# Editing a nanobody against head decoration protein D

The target is bacteriophage lambda head decoration protein D from Pseudovibrio, possibly a single domain of it: MSEKMRARDWSFLLSEASGNRSRESITMASGNSVVLAGTVIGEVTATEKFKPSPATGSDGSQVAKAILGQTVDTSGGDVDAVIVRRDAEVKKDLIVFDDSVNDDTKRAAKFEQLAASGVIVR

The starting binder is a nanobody (VHH) of 121 residues: QVQLQESGGGLVQAGGSLRLSCAASGRTSDVFAMGWFRQAPGTEREFVAAILWISGKTYYADSVKGRFTISIDKAKNTVYLQMNSLKPEDTAVYYCAAGNLFTDEDGYAYWGQGTQVTVSS

Residues are numbered sequentially along each chain, without an antibody numbering scheme. All structures and binding effects described here are computed predictions, not laboratory measurements.

The site combines a helical stretch of the target, from T105 to A116, with loop residues including A55, T56, Q62 and V63. In the starting binder, F32 of CDR1 rests against target V63, E112, Q113 and A116. CDR2 gathers around target E112: L52 lies against it, and W53, I54 and S55 form backbone hydrogen bonds with it. In CDR3, N100 hydrogen-bonds with target Q62 and Q113, L101 contacts target T56 and K106, and F102 contacts target T105.

Each variant is built from, and compared with, the parent sequence, meaning the best design so far.

## I54T

The I54T variant is predicted to bind the target worse. In the parent, this CDR2 isoleucine lies against target E112, A115 and A116. Threonine keeps the branched shape but is smaller and carries a hydroxyl, which may suit the two alanine methyl groups less well. The variant cannot be placed reliably on the target, and the edit is dropped.

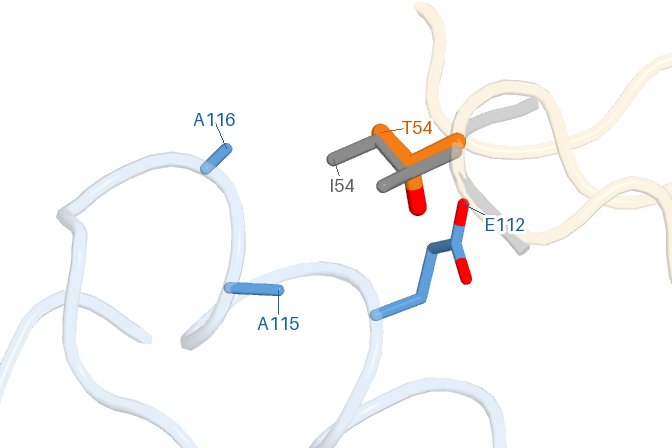
I54T overlaid on the parent's pose, with the old side chain in gray, the new one in orange, and target E112, A115 and A116 in blue. In every panel, a dashed line is a polar contact in that particular model; the discussion ignores those that don't recur across predictions.

## L52H and D106S

With L52H and D106S in place, the binder is predicted to bind less readily. The parent's L52 rests on target E112, while its D106, in CDR3, only grazes target T56. A polar ring may fit poorly where leucine sat, but with two edits and no dependable pose, neither can be singled out. Both are set aside.

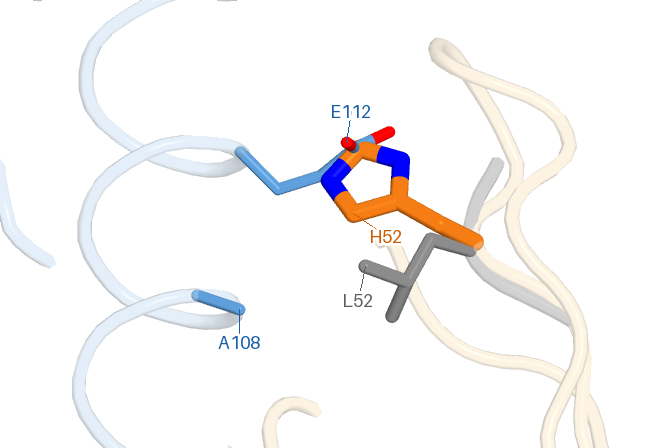
L52H overlaid on the parent's pose, beside target A108 and E112.

## I54R

In the I54R variant, predicted recognition of the target is poorer than in the parent sequence. Arginine might seem a natural partner for target E112, but it replaces a compact hydrophobic group beside target A115 and A116 with a long, charged one. Losing that nonpolar fit plausibly outweighs any attraction. No reliable pose emerges, and I54 stays.

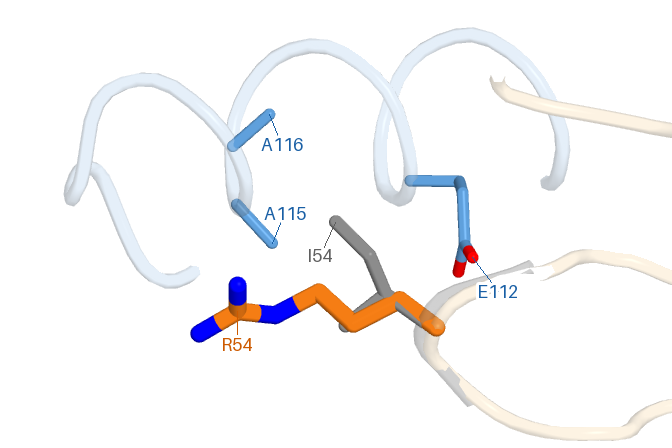
I54R with target E112, A115 and A116.

## F32Y and N100G

Swapped into the parent sequence, F32Y and N100G are predicted to impair binding. The first adds a hydroxyl to the ring that sits between the target's V63 loop and its helix. The second removes the side chain that hydrogen-bonds to the backbone of target Q62, and it may loosen CDR3. The variant's placement is uncertain, and this pair alone cannot separate the two effects. Neither edit is kept.

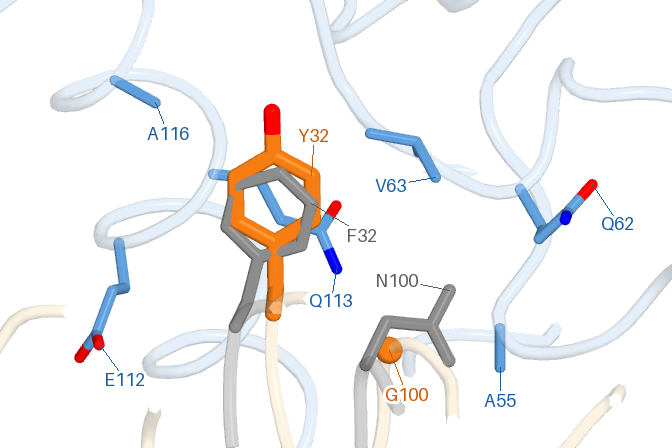
F32Y and N100G among target A55, Q62, V63, E112, Q113 and A116.

## F32R and W53N

The variant carrying F32R and W53N is predicted to bind worse. Arginine takes away the aromatic ring that covers target V63 and A116. The binder's W53 bonds to target E112 through its backbone, which asparagine could also do, although a smaller side chain might support CDR2 differently. Without a trustworthy pose the cause remains open, and the parent is unchanged.

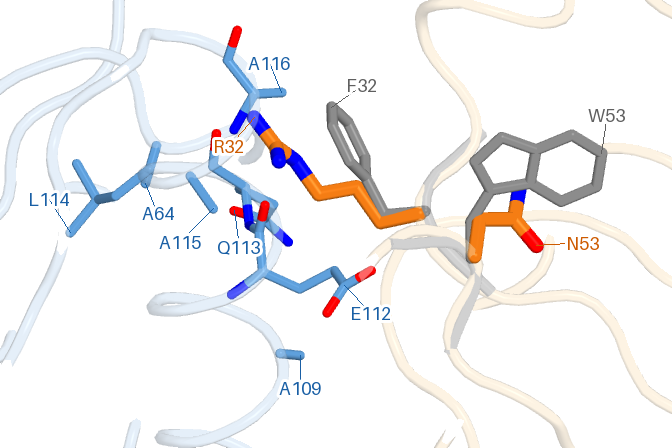
F32R and W53N overlaid on the parent's pose, near target residues including E112, Q113 and A116.

## I54F and F102L

Given I54F and F102L, the binder is expected to engage the target less readily. Both edits preserve hydrophobic character but alter shape. Phenylalanine may be too bulky against target A115 and A116, and leucine offers target T105 less surface than the old ring did. Either could contribute, and no pose is well enough defined to tell. Both are discarded.

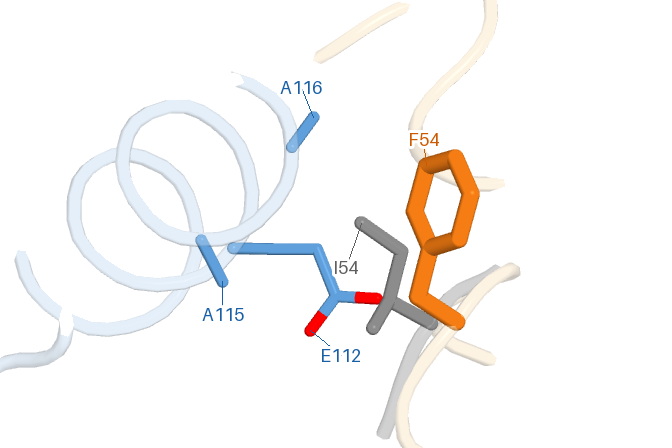
I54F with target E112, A115 and A116.

## S55Y

In the S55Y variant, predicted recognition improves over the parent sequence. Serine offered target E112 a side-chain hydrogen bond as well as a backbone one. Tyrosine keeps only the backbone bond, but lays its ring against target F111, E112 and A115. Covering this largely nonpolar patch appears to be worth more than the lost bond, even though binder L101 also loses contact with target K106. S55Y is carried forward.

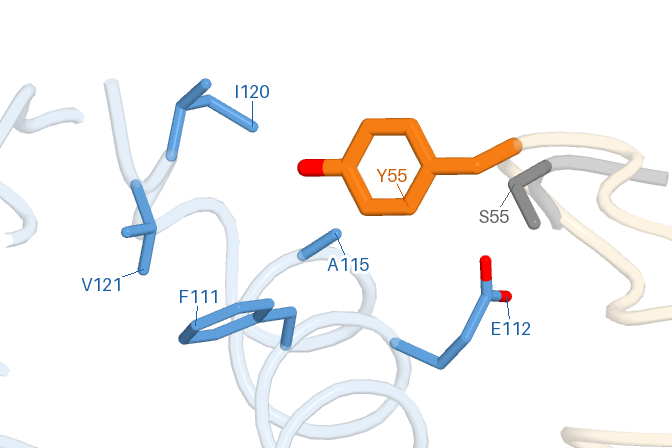
S55Y with target F111, E112, A115, I120 and V121.

## L101I

Introduced into the new parent, L101I leaves predicted binding about the same. By now this CDR3 leucine only brushes target A55, T56 and A109, and isoleucine brushes the first two. So little contact probably leaves the target indifferent to where the side chain branches. L101 is retained.

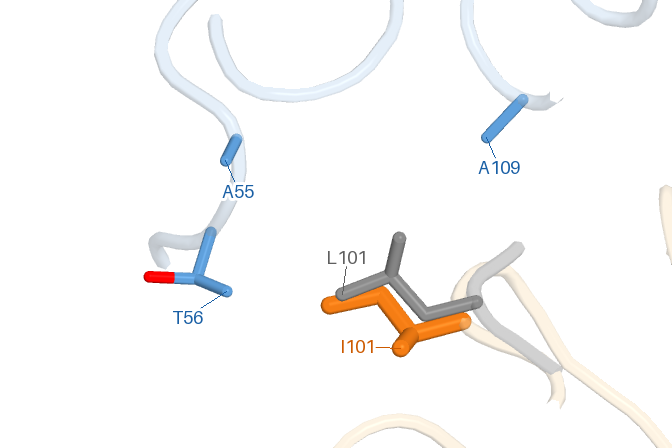
L101I with target A55, T56 and A109.

## K57L and N100H

The variant with K57L and N100H is predicted to bind far better. In this parent, N100 makes only glancing contacts. Histidine settles against target Q62 and V63 and hydrogen-bonds to the backbone of target A55, while its own backbone bonds to target Q113. Its ring can supply both a flat surface and a polar bond, which suits these loops.

In CDR2, K57 had no stable contact, and leucine just reaches target A108. Binder T103 also gains packing and a hydrogen bond with target T105. The contacts point toward histidine as the larger contributor, but the edits arrive together. Both join the parent sequence.

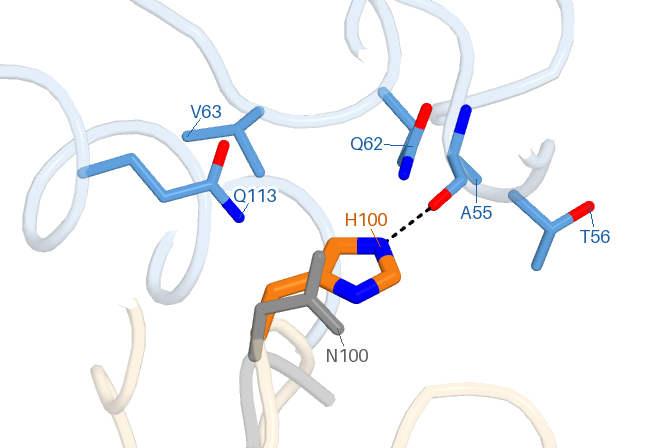
N100H with target A55, T56, Q62, V63 and Q113.

## Y55L and Y59L

With Y55L and Y59L, the binder is expected to bind much as before. Leucine at 55 preserves the contacts with target F111, E112 and A115, along with the backbone bond. Leucine at 59, also in CDR2, still meets target T105, although binder T103 no longer packs there. Neither position seems to require an aromatic ring. The parent keeps both tyrosines.

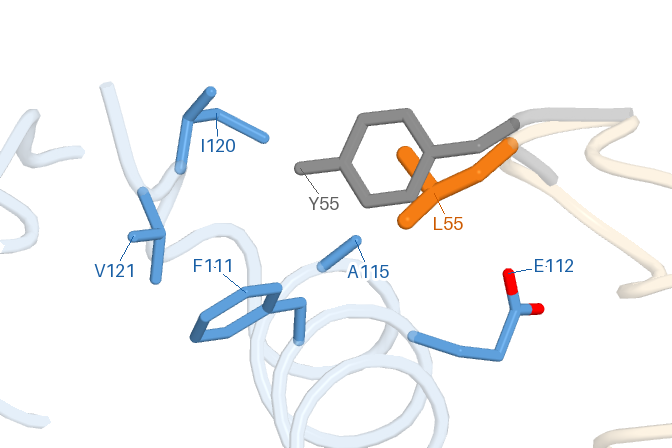
Y55L with target F111, E112, A115, I120 and V121.

## Y55I and D106E

In the variant combining Y55I and D106E, predicted recognition is better than in the parent sequence. Isoleucine gives up target A115 but holds on to F111, E112 and the backbone bond. Glutamate, one carbon longer than aspartate, turns a faint touch on target T56 into packing. Binder D104 also comes close to target D103, a potentially unfavorable meeting of negative charges. The gain cannot be assigned to either edit alone, and both are carried forward.

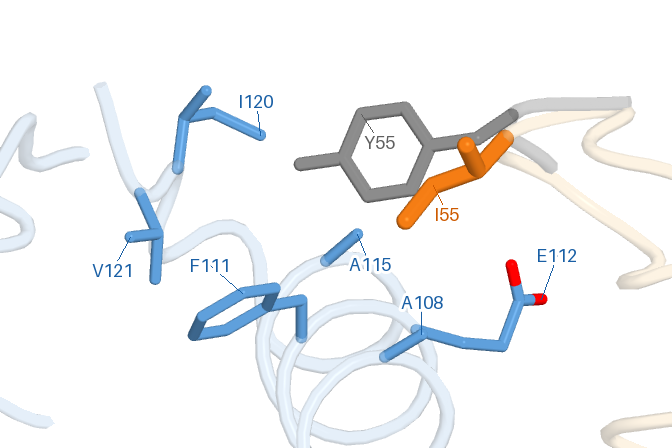
Y55I with target A108, F111, E112, A115, I120 and V121.

## I54S

Placed in the parent sequence, I54S weakens predicted binding. Serine keeps the backbone bond to target E112 and adds a side-chain hydrogen bond. However, isoleucine's packing on target E112, A115 and A116 disappears, as does the backbone bond from binder W53 to E112. The new bond apparently cannot make up for these losses, so I54 remains.

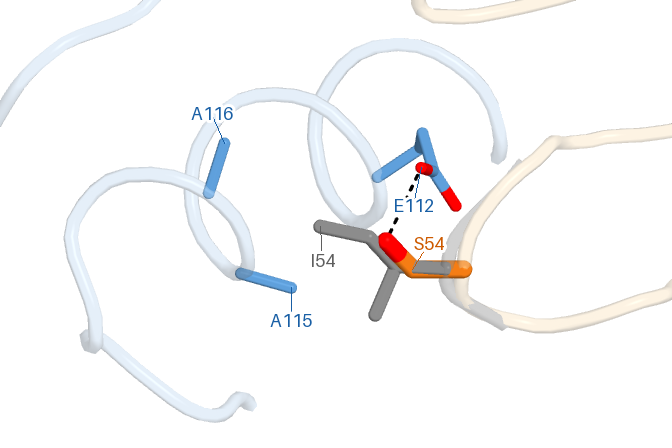
I54S with target E112, A115 and A116.

## L52Q

The L52Q variant is predicted to bind far worse. In the current parent, L52 fits against target A108 and E112, a turn apart on the helix. Glutamine puts a polar amide there, and no convincing pose is found. Together with the earlier histidine variant, this suggests that the spot needs a nonpolar side chain. The edit is rejected.

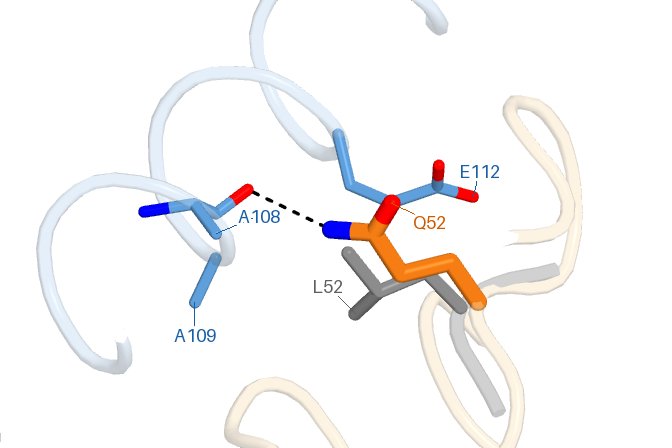
L52Q with target A108, A109 and E112.

## I54N

Carrying I54N, the binder is predicted to bind less readily. Asparagine retains the backbone bond and some packing on target E112, and adds a hydrogen bond to it. As with serine, the contacts with target A115 and A116 vanish, along with the backbone bond from binder W53. Isoleucine's fit on the alanines again seems to matter more, and it stays.

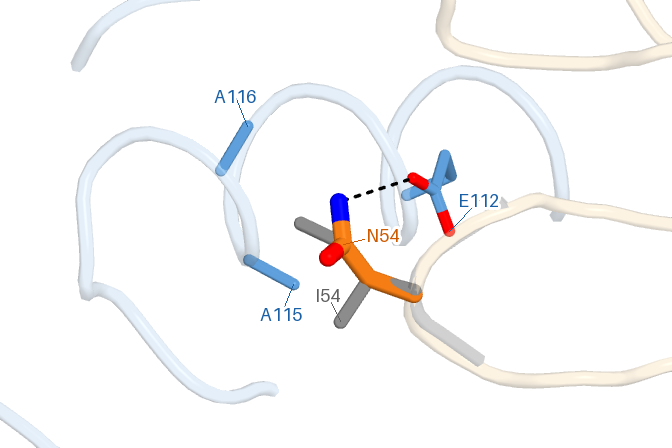
I54N with target E112, A115 and A116.

## I54S and H100N

With I54S and H100N together, predicted recognition is far poorer than in the parent sequence. The parent's H100 packs on target Q62 and bonds with target A55 and Q113, whereas this variant has no dependable pose. I54S alone caused a smaller decline from the same parent, so reverting to asparagine appears to add a cost of its own. Neither edit is adopted.

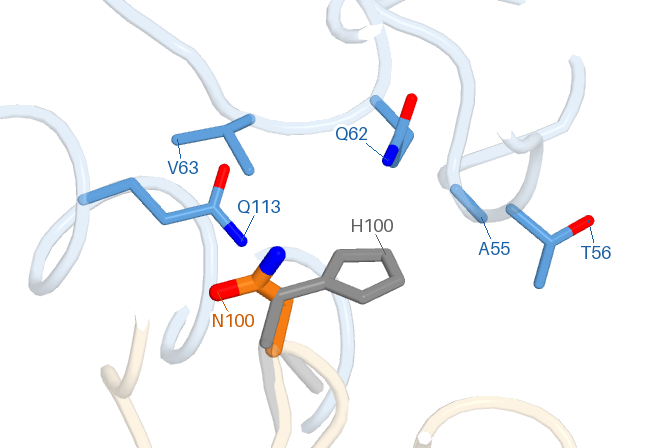
H100N overlaid on the parent's pose, with target A55, T56, Q62, V63 and Q113.

## F32Y and Y59Q

Swapped into the parent sequence, F32Y and Y59Q make little difference to predicted binding. Tyrosine at 32 keeps the ring contacts with target V63, E112, Q113 and A116, while glutamine at 59 only skims target T105, where tyrosine had packed. This tolerance hints that N100G drove the earlier loss with F32Y, though the parent has changed since then. Neither edit is taken up.

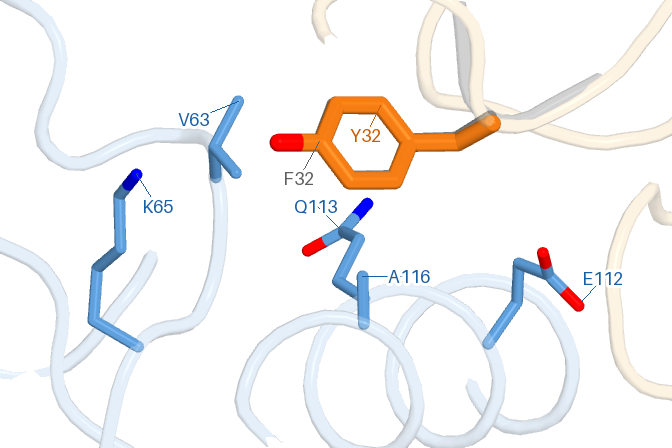
F32Y with target V63, K65, E112, Q113 and A116.

## The resulting design

The best design carries S55I, K57L, N100H and D106E. It is predicted to bind far better than the starting nanobody, and its interface is modelled with confidence.

Its sequence is: QVQLQESGGGLVQAGGSLRLSCAASGRTSDVFAMGWFRQAPGTEREFVAAILWIIGLTYYADSVKGRFTISIDKAKNTVYLQMNSLKPEDTAVYYCAAGHLFTDEEGYAYWGQGTQVTVSS

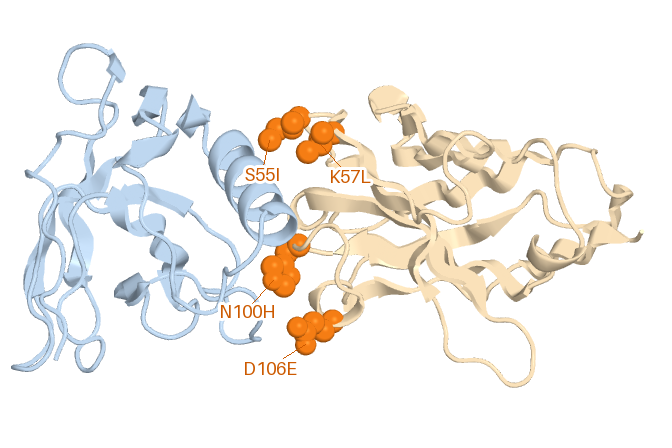
The whole final complex, with the target in pale blue, the binder in pale orange and the side chains that differ from the start as orange spheres.

## What this target wants from a binder

The predictions favor a CDR2 that holds target E112 through backbone hydrogen bonds from positions 53 to 55 and surrounds it with hydrophobic side chains. Leucine at 52 covers target A108, and isoleucine at 54 covers A115 and A116. Position 55 reaches target F111 and accepts tyrosine, leucine or isoleucine. In CDR1, an aromatic ring at 32 spans the target's loop and helix.

In CDR3, the predictions favor histidine at 100, against target A55, Q62 and Q113. Binder F102 and T103 meet target T105, and binder E106 meets target T56. The separate value of E106, like that of L57, is untested. Positions 59 and 101 look more permissive.

The predictions argue against polar replacements at 52, polar or charged ones at 54, and giving up H100. Above all, they disfavor trading hydrophobic packing for an extra side-chain hydrogen bond to target E112.